# Mutating a nanobody against a Leptomonas DUF306 protein

The nanobody covers a surface near the N-terminus of a DUF306 domain-containing protein from Leptomonas, where a short helix, loops and nearby strands present both hydrophobic and charged side chains. Every structure and binding outcome here is computed, not measured.

Target sequence: MKMSILFDKYNVEEFDSAPFTEHATVVFTKGEIGMMGLHAKVANVMSGDLHDQNHVLKGLVISTMMYGTETQMELERALSHGCDSGMAYKLRGGKVTLTTDSHTIVLTPQ

Starting nanobody: QVQLQESGGGLVQPGGSLRLSCAASGTIDPLEESGWYRQAPGKERELVASIYDPDDTDYAESVEGRFTISRDNVKNTLYLQMNSLKPEDTAMYYCRDFENLSWGQGTQVTVSS

Computed backbone of the complex, before any changes:
């Protein structure tokens, strides 16, 4: 399984095994060779480039500076930290599960 | 821009076989990283099989051992050989080029006695 299978537009369906009730999106796009572009919209717009090492996504992400709900800010912190420290990914039933050292995020195709 | 066209679907009895084809045009090296998805009525679209290299393929647990994905790089065609078909395999089947976010129109597979 390679990173290109993740290229799509997603809604955030779950965060830490609970339904995520705010509207949040994650888009993965083809980048330069070996890289994948990330564009996420929660309260802020978050953008970055990720690489894949043994099914773990890692890279730098930048974000706008907007206030959101506590739930939105928690997801944003989880995504930012996950990109920095590494996010394992799995694809099952069309859904992408991202697993960080402290969080789980479930994405469903739009 | 990649254009994808599926074919080979149809009506078949349980235990039968079908071979789906997906012909690609419109870009250099289409379908290099690609797969087959299916969607049954009232269900979410699901990945069935994916191919990245001739020796790098993945299958959904529900089809492993029965379905085989392959690619012909000369014809730019992706295949899905489906054996030992079950009623649960009834769905619209789509091919996808992962890098181009391109989908075909789908081909219907119906497994019924």
């Amino acid at each position: 399984m390679k990173m290109s299978i993740l290229f799509d537009k997603y809604n955030v369906e779950e965060f830490d095994s609970a339904p995520f009730t705010e509207h949040a999106t994650v888009v993965f796009t083809k980048g330069e060779i070996g890289m994948m572009g990330l564009h996420a919209k929660v309260a802020n717009v978050m953008s970055g480039d990720l690489h894949d090492q043994n099914h773990v996504l890692k890279g730098l992400v930048i974000s706008t500076m907007m206030y959101g709900t506590e739930t939105q800010m928690e997801l944003e912190r989880a995504l930012s930290h996950g990109c920095d420290s590494g996010m394992a990914y799995k694809l099952r039933g069309g859904k992408v599960t991202l697993t960080t050292d402290s969080h789980t995020i479930v994405l469903t195709p739009q | 821009q990649v254009q994808l066209q599926e074919s080979g679907g149809g009506l078949v009895q349980p235990g039968g076989s079908l071979r789906l084809s997906c012909a690609a045009s419109g870009t250099i090296d289409p379908l290099e990283e690609s797969g087959w998805y299916r969607q049954a009525p009232g269900k979410e679209r699901e990945l069935v099989a994916s191919i990245y290299d001739p020796d790098d393929t993945d299958y959904a647990e529900s089809v492993e051992g029965r379905f085989t994905i392959s690619r012909d790089n000369v014809k730019n065609t992706l295949y899905l050989q489906m054996n030992s078909l079950k009623p649960e395999d009834t769905a619209m089947y789509y091919c996808r080029d992962f890098e181009n976010l391109s989908w075909g129109q789908g081909t219907q597979v119906t497994v019924s006695s």

Numbering is sequential along each chain rather than by an antibody scheme, and residues are the binder's unless marked as the target's.

Initially, E33 in CDR1 and D53 in CDR2 form salt bridges with target K2. Y52 lies against target M1, K2 and I5, while CDR3 covers target S4, I5, F7 and K30. Each variant is made from and compared with the template, the best design so far.

## F98→I/E99→D

Would dropping F98→I/E99→D from the panel mean missing a better binder?

Prediction: No, binding declines sharply. In the template's CDR3, F98 rests on target S4 and I5, and E99 on target K30. The variant cannot be placed reliably, and neither mutation can be blamed alone.

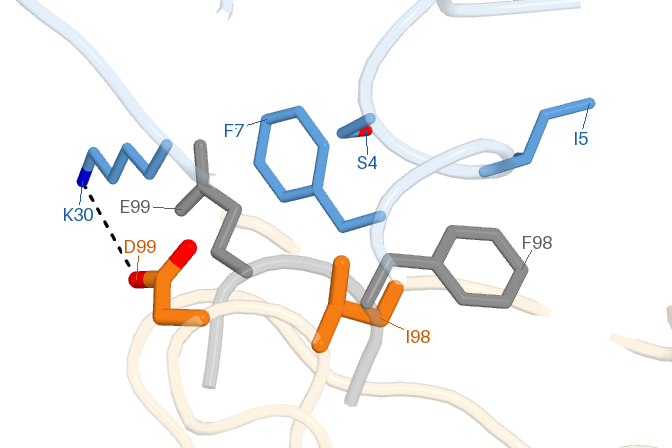
F98→I/E99→D, with old side chains gray, new ones orange, and target S4, I5, F7 and K30 blue. In every panel, a dashed line is a polar contact in that particular model; the discussion ignores those that don't recur across predictions.

## P54→D/E99→D

Does P54→D/E99→D reduce affinity for the target?

Prediction: No, it stays about the same, and the template stands. Unlike proline, D54 in CDR2 forms a salt bridge with target K2, and D99 adds one with target K30. Other contacts appear, including framework E44 pairing with target K95. However, D53 loses target K2 and R96 loses its hydrogen bond to the target I5 backbone, so gains and losses may cancel.

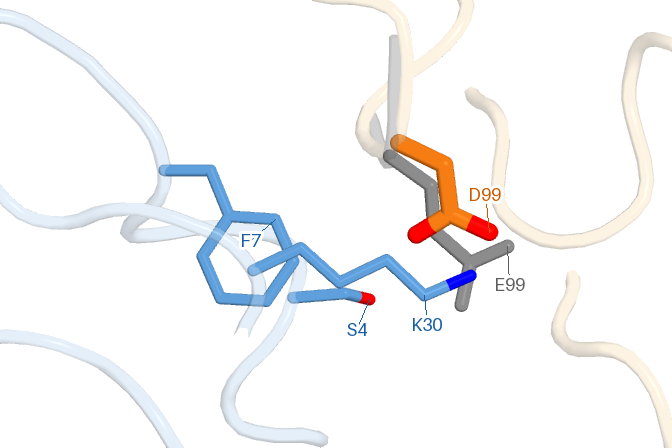
E99→D beside target S4, F7 and K30.

## I28→S/E99→D/L101→M

Is I28→S/E99→D/L101→M a gain, a loss or neutral for binding?

Prediction: A gain, and this becomes the template. The shorter D99 adds a salt bridge to its contact with target K30. Flexible M101 keeps leucine's contact with target F7 and also reaches target D8, which now pairs with R96. Position 28 in CDR1 has no steady contact before or after. A better CDR3 fit is plausible, although no mutation is isolated.

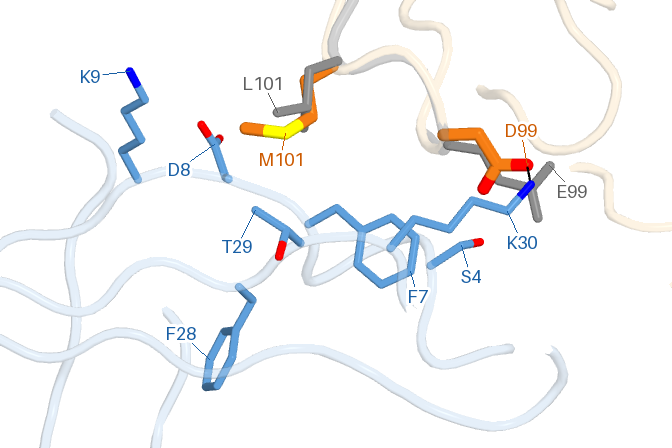
L101→M and E99→D near target F7, D8, T29 and K30.

## F98→I

Imagine a binder that differs from the template only by F98→I. How would its affinity compare?

Prediction: Much lower. F98 lies against the helix at target S4 and I5, and with isoleucine no dependable binding arrangement emerges. A branched side chain probably cannot replace the ring's broad, flat face.

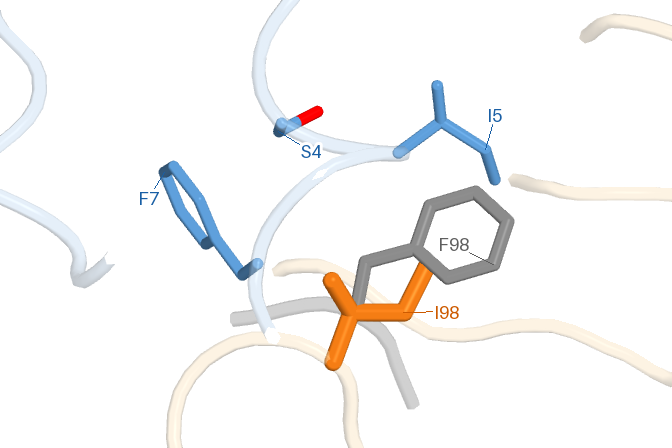
F98→I beside target S4, I5 and F7.

## Y52→M

In what direction, if any, would Y52→M move binding?

Prediction: Steeply downward. Y52 in CDR2 sits against target M1 and K2, whereas the methionine variant has no reliable placement. Methionine is hydrophobic but lacks tyrosine's rigid ring and hydroxyl, either of which may matter.

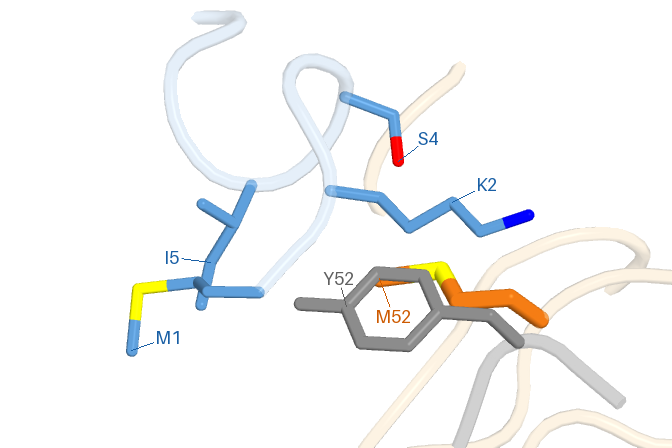
Y52→M beside target M1, K2, S4 and I5.

## Y52→D/M101→W

Would leaving out Y52→D/M101→W mean overlooking a better binder?

Prediction: No, it binds far less well. Y52 normally meets target M1 and K2, and M101 meets target F7 and D8, but the variant's contacts are uncertain. Losing the ring in CDR2, adding bulk in CDR3, or both could be responsible.

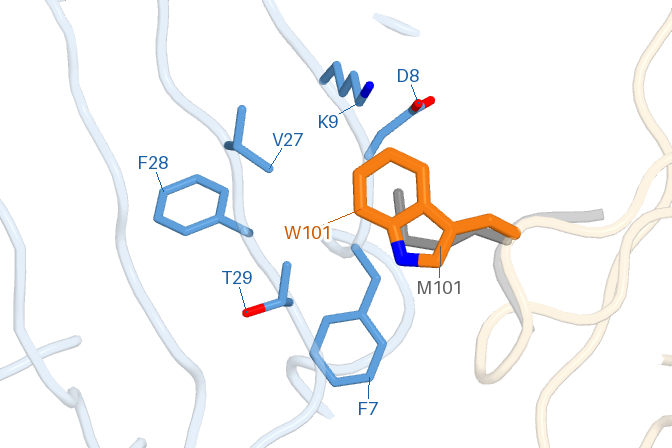
M101→W near target F7, D8, F28 and T29.

## P30→R

Does P30→R weaken binding?

Prediction: No, it strengthens it, and R30 joins the template. Neither proline nor arginine at this CDR1 position touches the target steadily, and R96 loses its hydrogen bond to the target I5 backbone. The contacts do not explain the improvement.

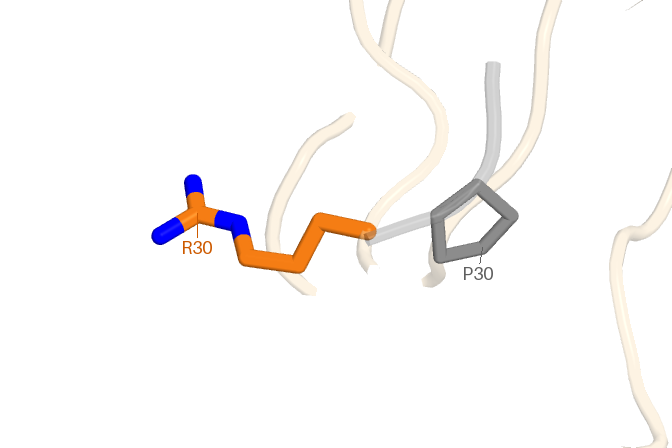
P30→R, with no target residue close enough to draw.

## Y52→W

Should Y52→W be labelled a gain, a loss or neutral?

Prediction: A large loss. Tyrosine fits against target M1 and K2, but tryptophan leaves the complex poorly defined. Aromatic character alone seems insufficient, and the site may need tyrosine's particular size and shape.

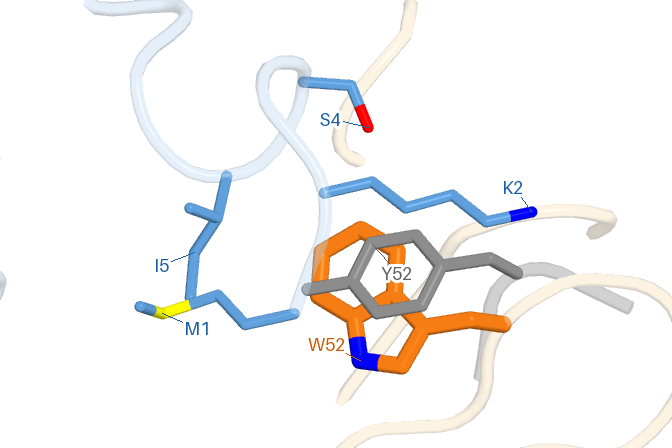
Y52→W beside target M1, K2, S4 and I5.

## D99→W

Suppose only D99→W is changed. How would affinity compare with the template's?

Prediction: Lower. W99 still lies against target K30 and also touches target F7, but aspartate's salt bridge is gone. Pairing with the lysine's charge appears to be worth more than the added hydrophobic contact.

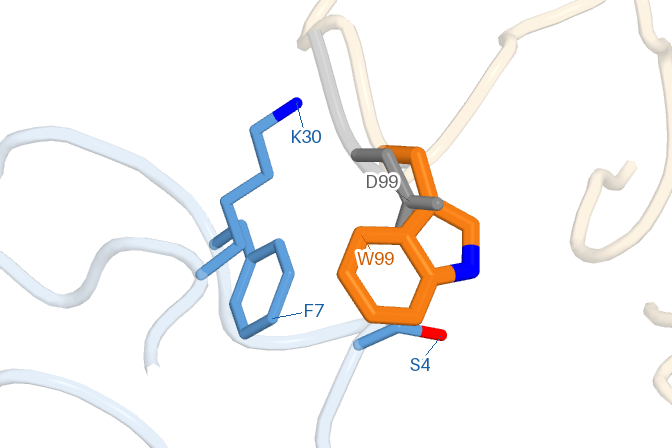
D99→W beside target S4, F7 and K30.

## Y52→Q/D53→N/F98→A

Which way, if at all, would Y52→Q/D53→N/F98→A shift binding?

Prediction: Far downward, with no trustworthy bound structure. The mutations remove the ring against target M1 and K2, a charge paired with target K2, and the ring against target S4 and I5. Their effects cannot be separated, though earlier single mutations make both rings suspects.

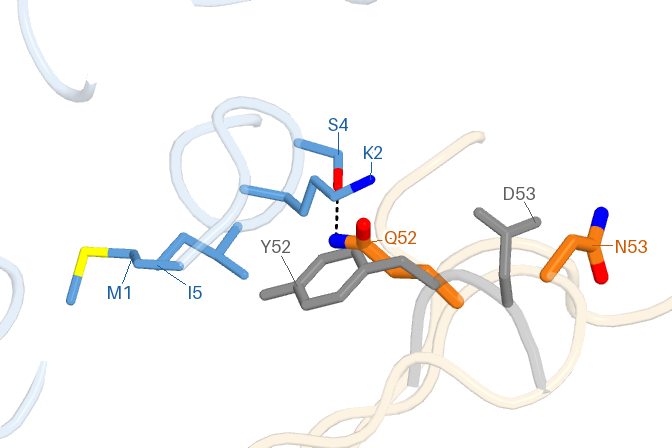
Y52→Q and D53→N near target M1, K2, S4 and I5.

## D53→S/P54→D

Would dropping D53→S/P54→D mean missing a better binder?

Prediction: Yes, it binds better and becomes the template. The salt bridge with target K2 passes from position 53 to 54, S53 makes no steady contact, and D56 now touches the same lysine. The earlier variant containing P54→D retained D53 and was neutral. One well-placed acid may serve better than adjacent ones, although those designs also differ elsewhere.

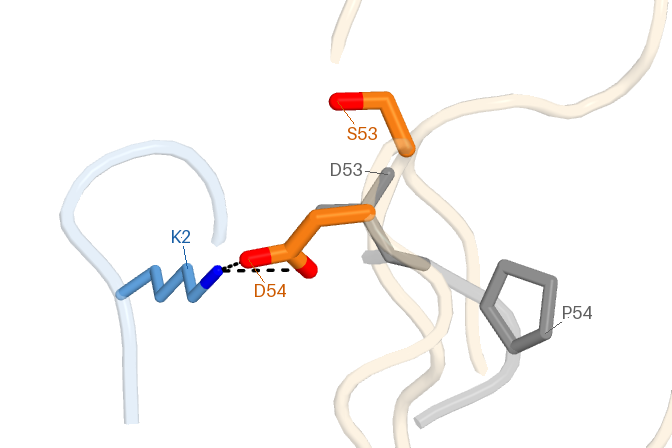
D53→S/P54→D near target K2, with the old binder laid onto the new pose.

## S34→L/F98→I

Does S34→L/F98→I lower affinity?

Prediction: Yes, greatly. I98 keeps phenylalanine's contact with target S4 but loses target I5, while position 34 in CDR1 has no steady contact either way. E33 also stops resting against target S4, and Y52 against target M1, suggesting a disturbance that spreads across the loops.

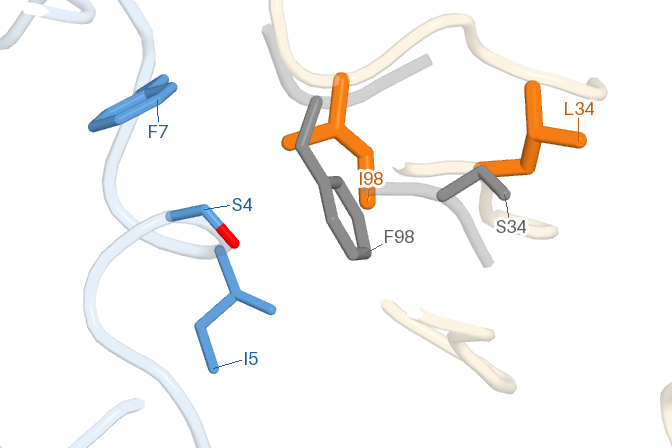
F98→I and S34→L with target S4, I5 and F7.

## F98→I on the updated template

Is F98→I alone now a gain, a loss or neutral?

Prediction: A loss, though milder than with S34→L. I98 touches target S4 and I5, as phenylalanine does, and adds target F7, but Y52 loses target M1. Touching more residues need not mean fitting better, and the ring may help seat the rest of the interface.

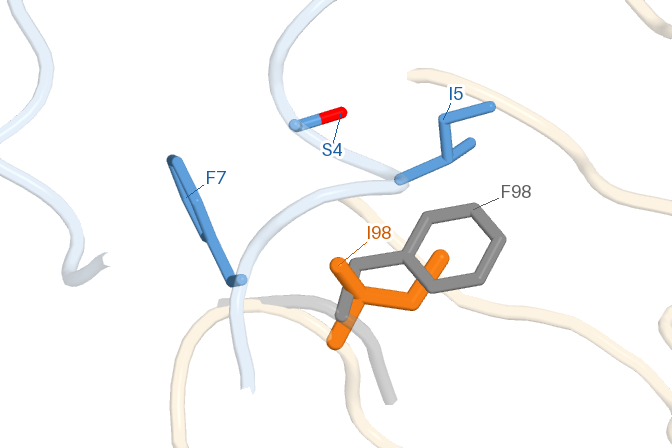
F98→I beside target S4, I5 and F7.

## E33→R/Y52→H/F98→L

Imagine the template carrying E33→R/Y52→H/F98→L. How would its affinity compare?

Prediction: Much lower, and its position on the target is uncertain. In the template, E33 hydrogen-bonds to target S4, Y52 covers target M1, K2 and I5 and bonds to that lysine's backbone, and F98 covers the helix. Reversing a charge while replacing both rings leaves the cause unresolved.

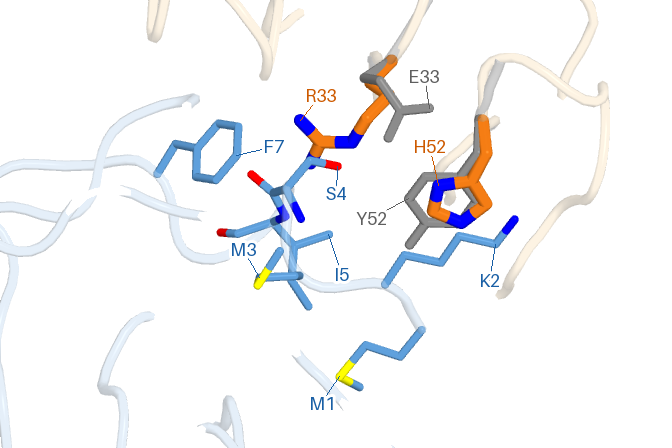
Y52→H and E33→R near target M1, K2, S4 and I5, with the variant laid onto the earlier design's pose.

## E33→D

In what direction, if any, would E33→D move binding?

Prediction: It stays about level, and the template keeps E33. Aspartate preserves both the hydrogen bond and the close contact with target S4, so a shorter acid seems able to do the same job.

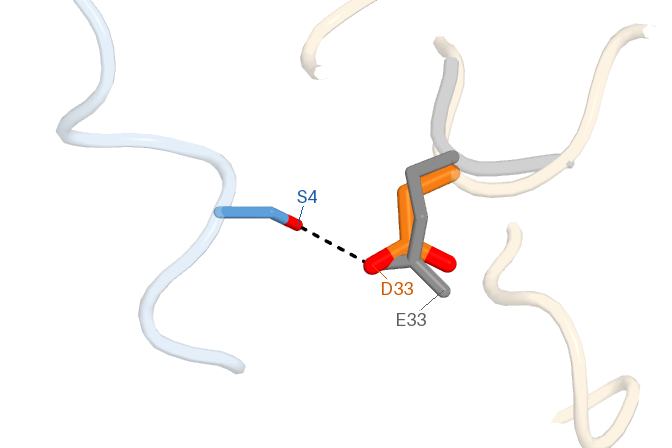
E33→D beside target S4.

## D29→T

Would omitting D29→T mean passing over a better binder?

Prediction: No, it binds about the same and is not carried forward. Neither side chain at this CDR1 position contacts the target steadily, which probably explains the tolerance.

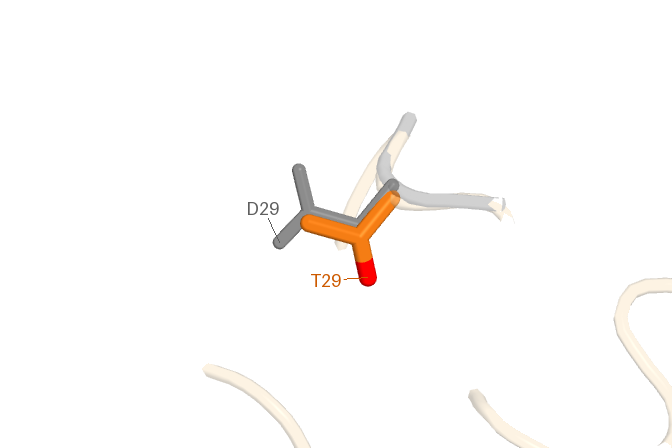
D29→T, with no target residue close enough to draw.

## Y52→D/D56→E/D99→G

Does Y52→D/D56→E/D99→G reduce affinity?

Prediction: Yes, severely. D52 forms a salt bridge with target K2 but gives up tyrosine's backbone hydrogen bond and its contacts with target M1 and I5. E56 loses target K2, and G99 only grazes target F7 and K30, although E32 now pairs with the latter. The new charge pairs apparently cannot make up for the lost close fit.

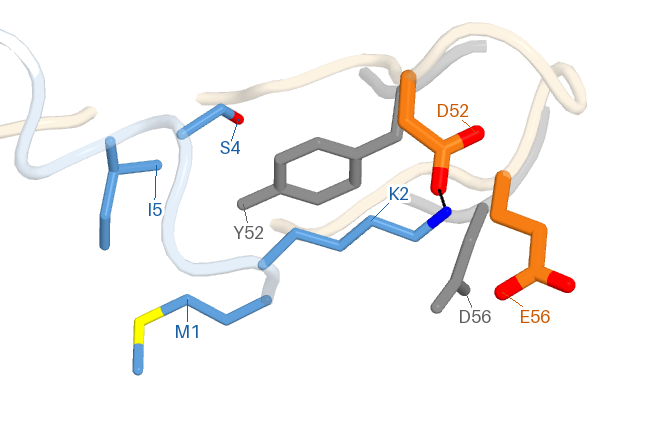
Y52→D and D56→E near target M1, K2, S4 and I5.

## The overall best design

The best design carries I28→S/P30→R/D53→S/P54→D/E99→D/L101→M. It is predicted to bind far better than the starting nanobody, through a confidently modelled interface.

Final sequence: QVQLQESGGGLVQPGGSLRLSCAASGTSDRLEESGWYRQAPGKERELVASIYSDDDTDYAESVEGRFTISRDNVKNTLYLQMNSLKPEDTAMYYCRDFDNMSWGQGTQVTVSS

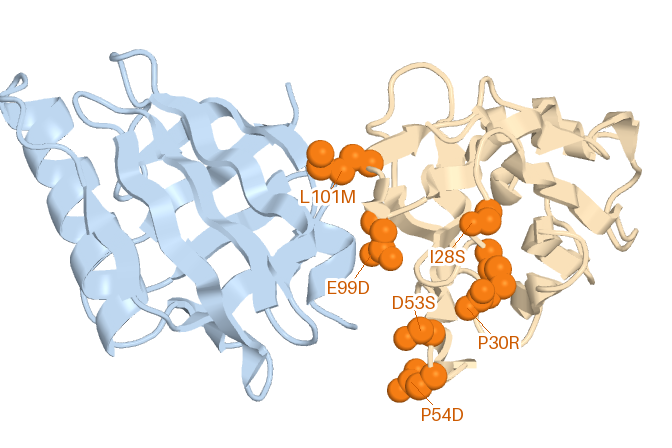
The final complex, with the target pale blue, the binder pale orange and side chains that differ from the start as orange spheres.

## What this target wants

The predictions favor tyrosine at 52, over target M1, K2 and I5, and phenylalanine at 98, over target S4 and I5. Around these rings they favor acids that meet the target's lysines: D54, alongside S53, for target K2, and D99 for target K30. Either acid at 33 serves to hydrogen-bond with target S4.

The favored design also has flexible M101 against target F7, D8 and T29, though its benefit is never isolated. R96 pairs with target D8 and bonds to the target F7 backbone, D58 bonds to the target M1 backbone, and framework E44 and L47 touch target G93 and I5 respectively. These last four positions are untested by mutation.

The predictions argue against trading the acid at 99 for hydrophobic bulk, and above all against replacing Y52 or F98: every variant that changes either is modelled to bind less well, even when it offers a larger ring or a new salt bridge.